# Tuning a minibinder against SixA, one step at a time

The starting design was an 89-residue helical minibinder set against a loop-rich face of the phosphohistidine phosphatase SixA from a Halieaceae bacterium. All structures and binding effects here were computed, not measured, and may be mistaken.

Target sequence: MILTLWRHGEAELSRSDRQRALSPLGREHSQMMAGSYEQWRSRTGIAPVAAVFFSPYRRTRETAELLADAIQPERLEVLEALAPGARPESFTEEQFDANRHVILVSHQPFVSQAISYWADDATLAPLAPGGYSALEVLSLQRGGVSPLRHCPYPRAVIYEDSV

Starting design: PTEEEEDKQSELVIELLEKIQTKEGFDKIVKKLKEKKGKYVEREIKKLEILHEKYMKEKTEENKNRLKRAMGQILHDMYYGGQVDLADL

The predicted pose of the binder on its target:
Amino acid sequence: MILTLWRHGEAELSRSDRQRALSPLGREHSQMMAGSYEQWRSRTGIAPVAAVFFSPYRRTRETAELLADAIQPERLEVLEALAPGARPESFTEEQFDANRHVILVSHQPFVSQAISYWADDATLAPLAPGGYSALEVLSLQRGGVSPLRHCPYPRAVIYEDSV
Amino acid sequence: PTEEEEDKQSELVIELLEKIQTKEGFDKIVKKLKEKKGKYVEREIKKLEILHEKYMKEKTEENKNRLKRAMGQILHDMYYGGQVDLADL
């Protein structure tokens, strides 16, 4: 099973948090990263993405829709458990097909905490907006995954740390 | 949190983002954020400091908006992560 954690793109400011849309830059980065992800998947012979699940917030939905444009998953579905305040301990392998390729679009701090917890690796750079980490899953528990591809930020993101 | 509570926090974020346009206001908020520990917090603060320096050197709308969006993002994330009470900033 391959499980990818994806942080939503940069969002606009709004008085309504749930309605914060992607900024123009957030859309551009998400489109670029989605294209790069699909190219990597195809070149390495990795199975097609079966599902993209996203948090019920506008910024995560819009990110997931941009992913779907490039990746063309079989399913594009809301998953309430991905809402802000999500915790890695709340997820089990049974929620996902163990032989499939799944993308989860969610929020910080959850996405970086989940990657660090499941990989048991505190050295992985936290995700920037639009960043992702693809994990090879043996078990959804501490230390039960191996990082397959860690792309924490678009190269065009201003003020990136060096690797 | 309820949608009403989230929207009140978003209004507080907008108010705080007016304060960071000065060095004094920015430094005050960042000092409070630095009291929180973790690699995520350290990386986000480093990005904020770079963006703030750029804005202070060249006070364009573009540089201001980049700074505001980046600060707004960390404030929302830390609120939902239970790491900060925005009213204390």
């Amino acid at each position: 099973m391959i499980l990818t954690l994806w942080r939503h793109g940069e969002a606009e400011l709004s008085r309504s948090d749930r309605q914060r849309a992607l900024s123009p830059l957030g859309r551009e980065h998400s489109q670029m990263m989605a294209g790069s992800y699909e190219q990597w998947r195809s070149r390495t012979g990795i199975a097609p993405v079966a599902a993209v699940f996203f948090s019920p917030y506008r910024r995560t939905r819009e990110t997931a829709e941009l992913l779907a444009d490039a990746i063309q998953p079989e399913r594009l579905e809301v998953l309430e458990a991905l809402a802000p305040g999500a915790r890695p301990e709340s997820f089990t392998e049974e929620q996902f097909d163990a032989n499939r390729h799944v993308i989860l679009v969610s929020h910080q701090p959850f996405v970086s905490q989940a990657i660090s917890y499941w990989a048991d690796d505190a050295t992985l750079a936290p995700l920037a907006p639009g960043g992702y980490s693809a994990l090879e899953v043996l078990s959804l528990q501490r230390g039960g995954v191996s990082p397959l591809r860690h792309c924490p930020y678009p190269r065009a993101v201003i003020y990136e740390d060096s690797v | 949190p309820t949608e009403e509570e989230e929207d009140k926090q978003s209004e507080l974020v907008i108010e705080l983002l007016e304060k960071i346009q000065t060095k004094e206001g920015f430094d005050k908020i960042v000092k409070k954020l630095k009291e929180k520990k973790g690699k995520y917090v350290e990386r986000e603060i480093k990005k904020l400091e770079i963006l703030h320096e750029k804005y202070m050197k060249e006070k364009t709308e573009e540089n201001k908006n980049r700074l505001k969006r980046a600060m707004g993002q960390i404030l929302h994330d830390m609120y939902y992560g239970g790491q900060v009470d925005l009213a204390d900033l």

The binder's first helix lay along target L13 to R18. A binder loop placed Y40 against target Q108, while helix 4 paired R69 with target E10 and E12. The binder's E44 and D77 both formed salt bridges with target R7.

Each step started from the best design so far, called the working design. All changes were in the binder.

## Step 1: R43K + Q73F + D77N

R43K + Q73F + D77N was modeled first, and it appeared to impair binding severely. Beforehand, R43 rested on target P126, Q73 skimmed target R7 to A11, and D77 paired with target R7. The variant could not be placed reliably. Neutralizing D77 was a plausible cause, but no change was tested alone. The starting design stayed.

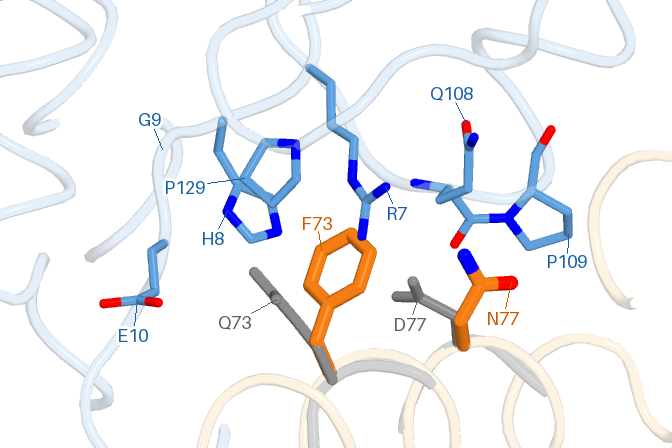
Q73F and D77N overlaid on the earlier pose near target R7, Q108 and P129, with old side chains gray, new ones orange and target residues blue. Dashes in these pictures mark polar contacts in a single prediction; the description keeps to bonds found in a majority of the models.

## Step 2: E44D

Incorporating E44D was predicted to boost affinity. This helix 3 position kept its salt bridge with target R7, while binder Y40 gained packing against target S112 and Q113, and binder Q73 against target P129. The shorter acid may have let neighboring surfaces settle closer. E44D entered the working design.

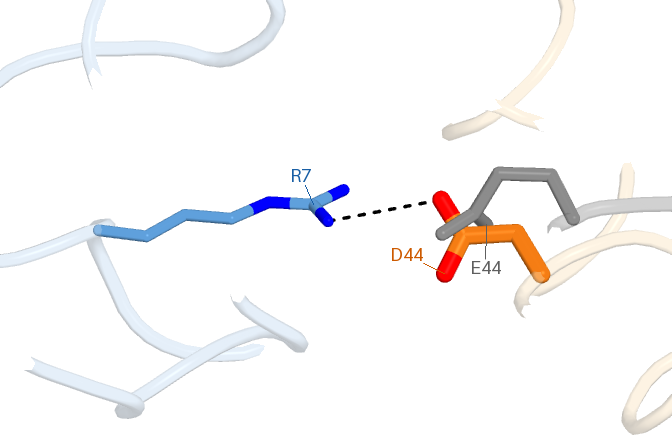
E44D beside target R7.

## Step 3: I14T

With I14T made, recognition of the target was expected to deteriorate sharply. I14, on helix 1, had leaned against target R15; with threonine, no dependable binding pose emerged. Arginine's long carbon stem offers a surface for hydrophobic packing, which smaller, polar threonine probably covered poorly. I14 stayed.

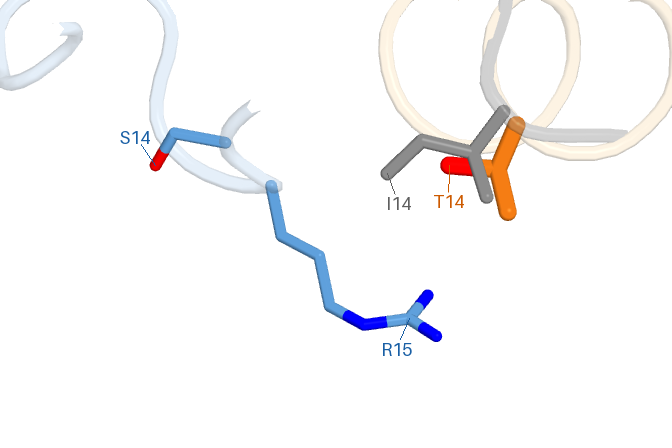
I14T overlaid on the earlier pose beside target S14 and R15.

## Step 4: R43F

Variant R43F, assessed against the target, showed little change in predicted affinity. On helix 3, R43 had touched target A125 and Y153, hydrogen bonding to the latter. Phenylalanine met target A128 instead, and binder Q73 lost its packing on target P129. The trade seemed roughly even, and R43 remained.

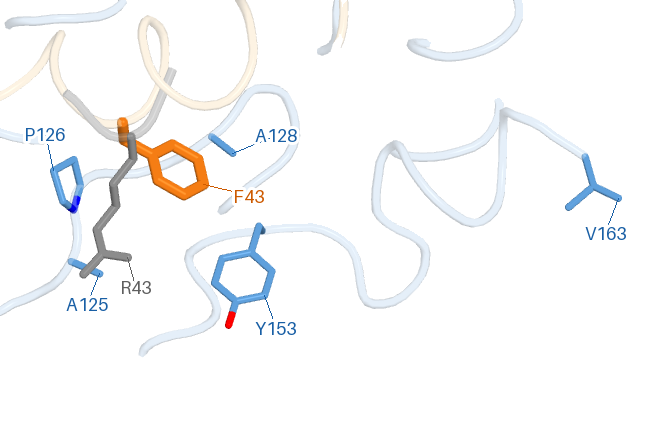
R43F near target A125, A128 and Y153.

## Step 5: E6Q

E6Q was modeled next, and it appeared to impair binding. On helix 1, E6 had formed a salt bridge with target R18 and a hydrogen bond with target Y57, packing against both. Glutamine kept only the hydrogen bond, and binder E11 also lost its salt bridge with target R15. The negative charge seemed worth having despite nearby target D17, and E6 stayed.

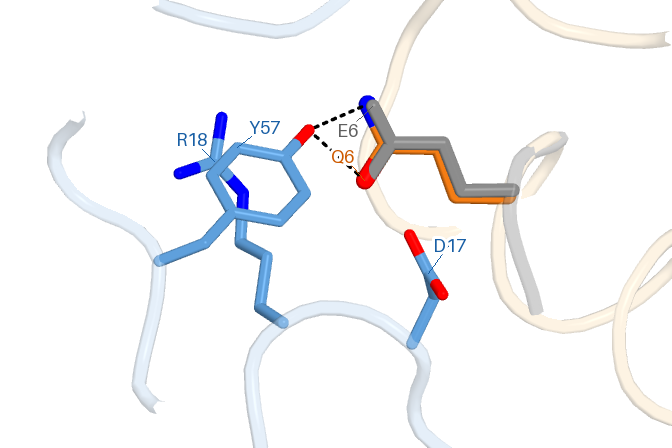
E6Q among target D17, R18 and Y57.

## Step 6: K47E

Incorporating K47E was predicted to raise affinity. Neither residue at this helix 3 position made lasting contact with the target. Elsewhere, binder R43 gained contact with target A128, and binder Q73 lost its packing on target P129. These shifts did not clearly explain the gain. K47E was carried forward.

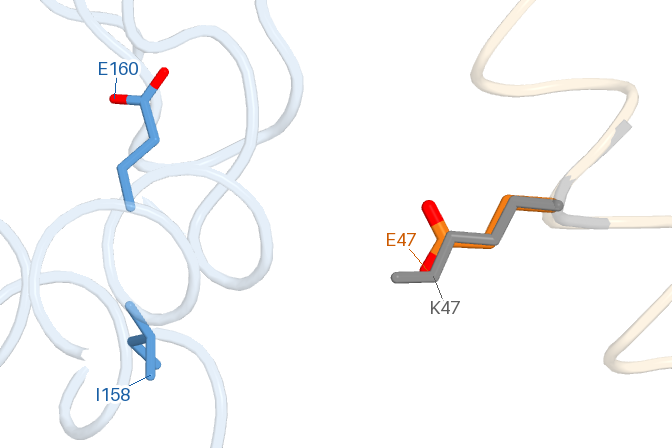
K47E with target I158 and E160.

## Step 7: L17F

Once L17F was made, computed recognition of the target deteriorated. Leucine on helix 1 had nestled against target L13, whereas phenylalanine found no consistent partner, and binder K68 met target L13 instead. The rigid ring may have been too bulky for the spot. The change was dropped.

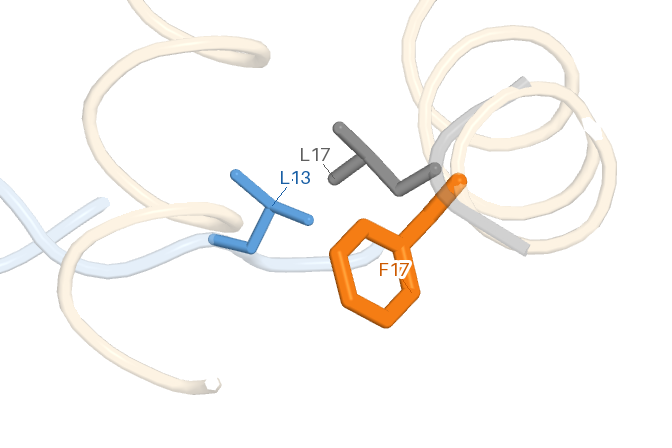
L17F beside target L13.

## Step 8: H76L

Variant H76L showed a gain in predicted affinity. Histidine on helix 4 had touched target D17 and R20 and hydrogen bonded to the former. Leucine retained only the packing on target R20. It may have suited that arginine's stem better, and a hydrogen bond does not always repay the cost of stripping water from polar groups. H76L joined the working design.

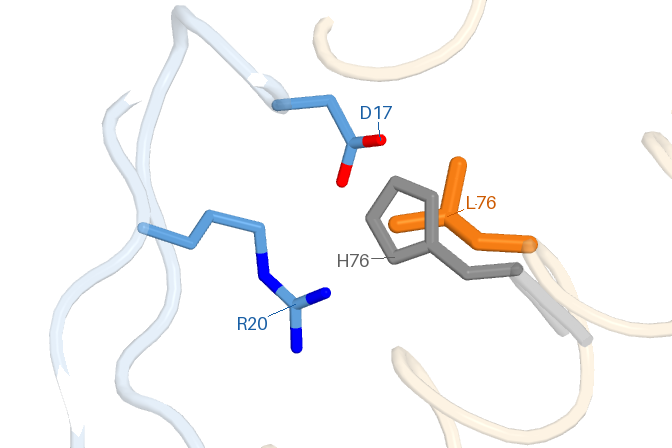
H76L beside target D17 and R20.

## Step 9: E11F + R69H + Q73L

When E11F + R69H + Q73L was modeled, it appeared to weaken binding greatly. E11 had formed a salt bridge with target R15, R69 had done so with target E10 and E12, and Q73 had hydrogen bonded to target R20. The variant's placement was uncertain. Removing so many polar links together may have been too much, though no single change could be blamed. None was kept.

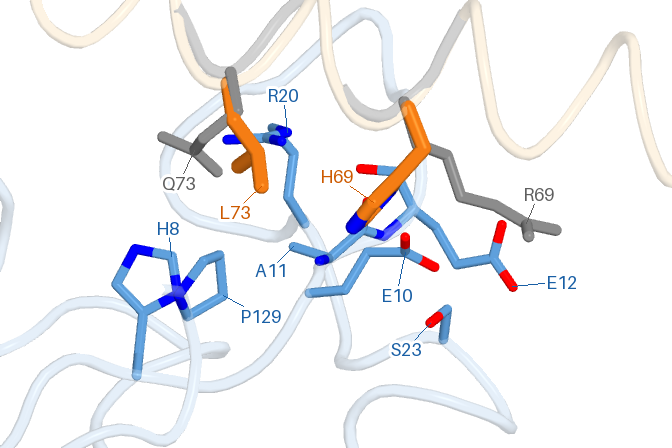
R69H and Q73L overlaid on the earlier pose near target E10, E12 and R20.

## Step 10: E6K

Incorporating E6K was predicted to reduce affinity steeply. Lysine preserved the hydrogen bond with target Y57 but put a positive charge beside target R18, likely turning attraction into repulsion. A new salt bridge from binder E3 to that arginine apparently could not compensate. E6 was retained.

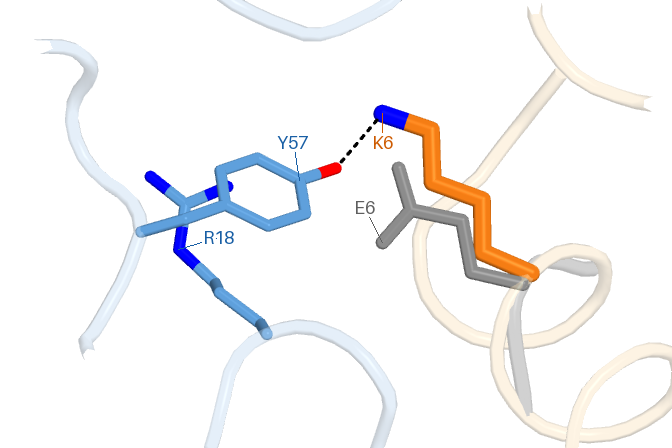
E6K beside target R18 and Y57.

## Step 11: R69Q

With R69Q in place, recognition was expected to deteriorate badly. Arginine had stretched from helix 4 across target E10, E12 and S23, forming salt bridges with both acids. Glutamine managed only a hydrogen bond to target E12. Packing and charge vanished together, so either loss could have mattered. R69 stayed.

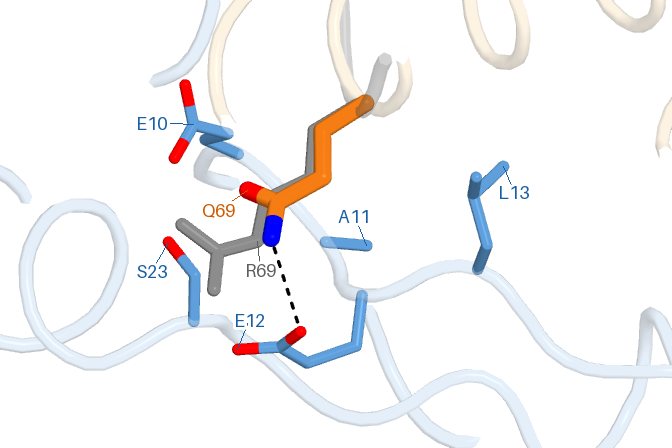
R69Q near target E10, E12 and S23.

## Step 12: E6Y

Variant E6Y showed a large loss in predicted affinity. Where glutamate had engaged target R18 and Y57, tyrosine merely grazed target D17, Y57 and P84. Binder Y80 also lost its packing against target D17. A big neutral ring seemed a poor substitute for the acid, and it was discarded.

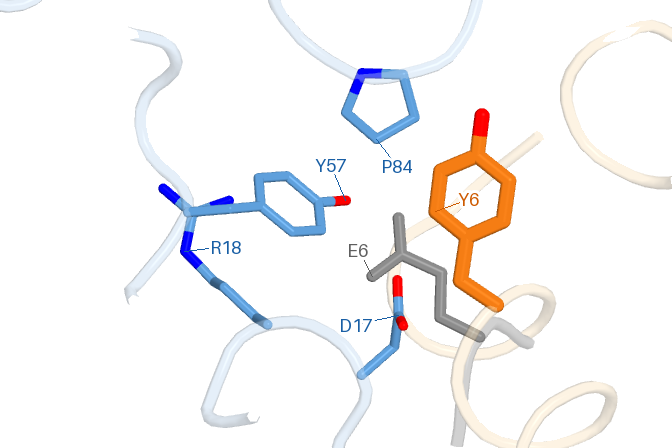
E6Y among target D17, R18, Y57 and P84.

## Step 13: I45M

I45M was modeled here, and it appeared to leave binding essentially unaffected. Neither side chain at this helix 3 position engaged the target steadily, so swapping one hydrophobic residue for another probably mattered little to the interface. The working design kept I45.

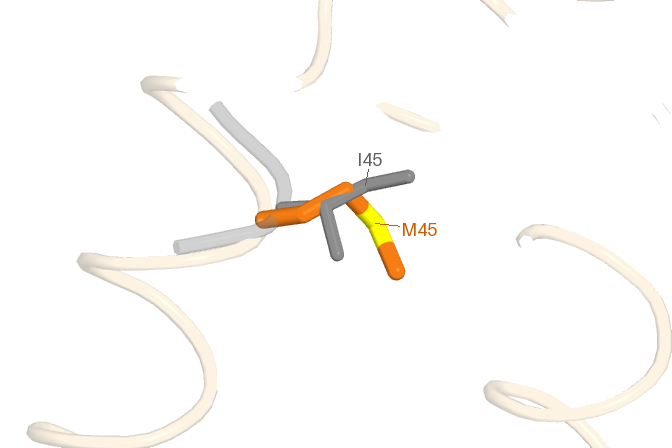
I45M, with no target residue near enough to draw.

## Step 14: L17A + G38P + K46E

Incorporating L17A + G38P + K46E was predicted to boost affinity. Alanine only brushed target L13, where leucine had packed. Position 38, in a loop, and position 46, on helix 3, had no persistent target contacts before or after. Proline can stiffen a loop, and K46E made the binder more negative, but the contacts did not explain the gain and no change was isolated. All three were carried forward.

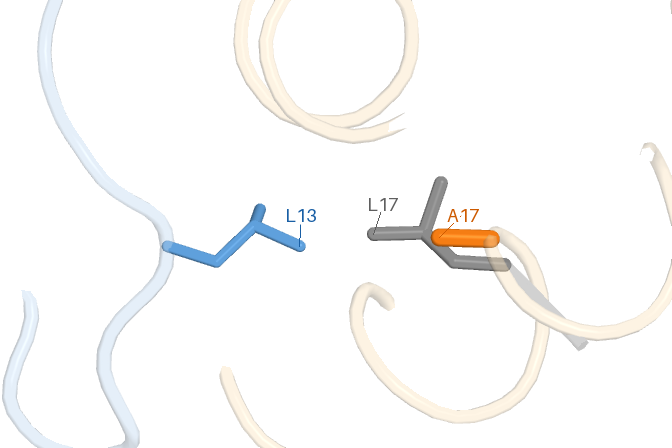
L17A beside target L13.

## Step 15: R43L

With R43L made, recognition was expected to continue largely unaltered. Arginine by now rested only on target Y153; leucine kept that contact and added target P126. As with phenylalanine earlier, nonpolar packing seemed an adequate replacement. R43 remained in the working design.

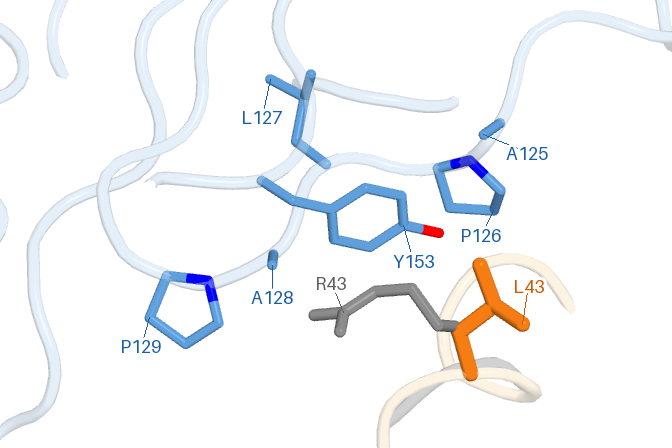
R43L near target P126 and Y153.

## Step 16: E6P + K39H + E47L

Variant E6P + K39H + E47L showed a loss in computed affinity. Proline touched target R15 but gave up the links to target R18 and Y57, and binder E3 and D7 lost packing too. H39 lost lysine's glancing contact with target P109, while L47 gained one with target D161. Binder S10 and L76 picked up contacts with target D17. Losing E6 again was a likely cause, though not separable from the other changes. The set was dropped.

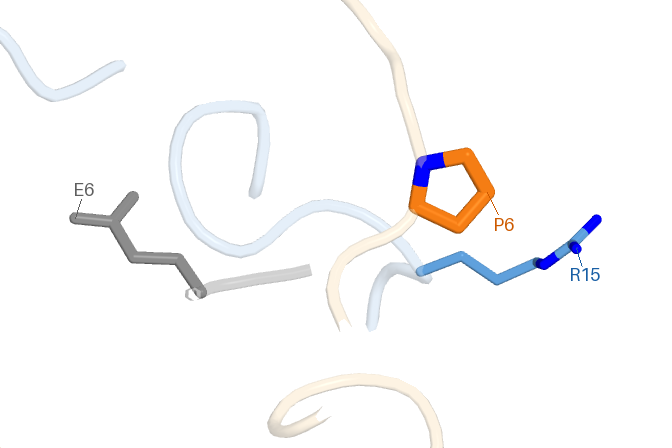
E6P near target R15, with the old binder overlaid on the new pose.

## Step 17: R69H

R69H was modeled alone, and it appeared to leave binding about the same. Histidine lost the salt bridges and the contact with target S23 but still lay against target E10 and E12. Binder S10 gained a hydrogen bond to the backbone of target D17. Compared with R69Q, this suggested that packing mattered more than the salt bridges, although the working design had changed in between. R69 stayed.

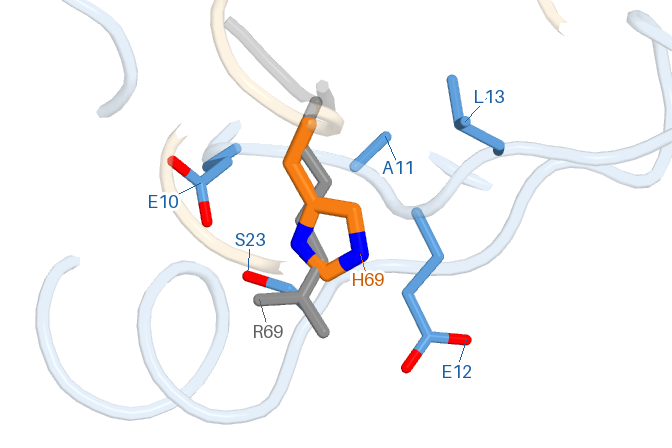
R69H near target E10, E12 and S23.

## Step 18: Y40T

Incorporating Y40T was not predicted to alter affinity appreciably. This loop position kept its backbone hydrogen bond to target Q108 and its packing on target P109 and S112, losing target Q113. Binder R43 gained contact with target P126. The ring seemed dispensable, perhaps because a backbone bond needs no particular side chain. Y40 was retained.

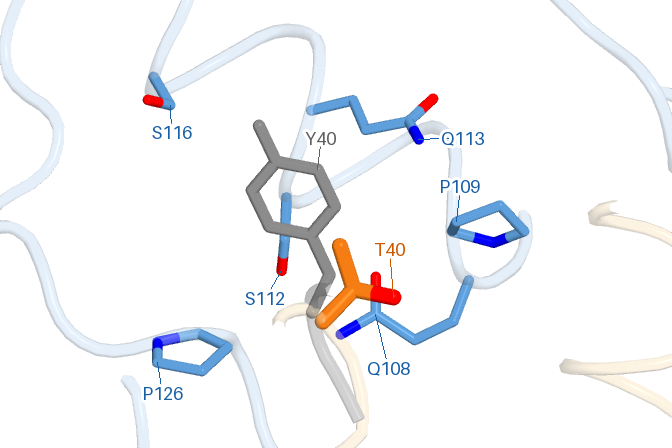
Y40T near target Q108, P109, S112 and Q113.

## The final design

The best design came from step 14 and carried L17A + G38P + E44D + K46E + K47E + H76L. It was predicted to bind far better than the start, with a confidently modeled interface.

Final sequence: PTEEEEDKQSELVIELAEKIQTKEGFDKIVKKLKEKKPKYVERDIEELEILHEKYMKEKTEENKNRLKRAMGQILLDMYYGGQVDLADL

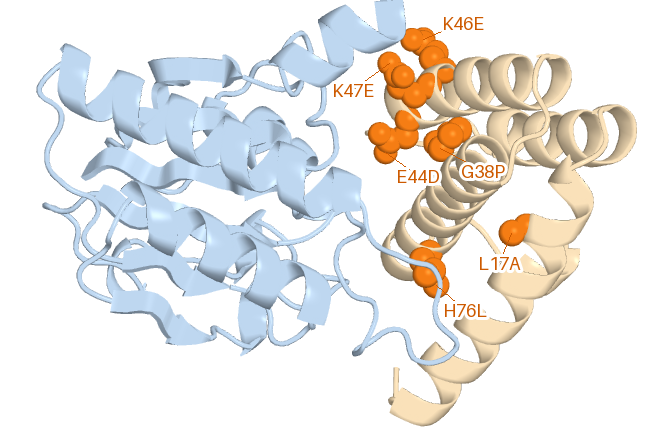
The final complex, with the target pale blue, the binder pale orange and side chains that differ from the start as orange spheres.

## What this target wants from a binder

The predictions favored acids facing the target's arginines: binder E6 at target R18, binder E11 at target R15, and binder D44 and D77 at target R7. Position 6 had the clearest support, and aspartate beat glutamate at 44; E11 and D77 were changed only in combinations.

They also favored aliphatic side chains against arginines, with binder I14 on target R15 and binder L76 on target R20. Binder position 69 appeared to need a side chain that packed across target E10 and E12, as arginine and histidine did. Binder R66 paired with target E10, and binder Y80 met target D17 and P84, but neither was varied. Binder positions 40, 43 and 45 tolerated the single changes tried, and glutamate helped at 47 for unclear reasons.

The predictions argued against neutral or positive residues at binder position 6, threonine at 14, phenylalanine at 17, glutamine at 69, and stripping several polar contacts at once.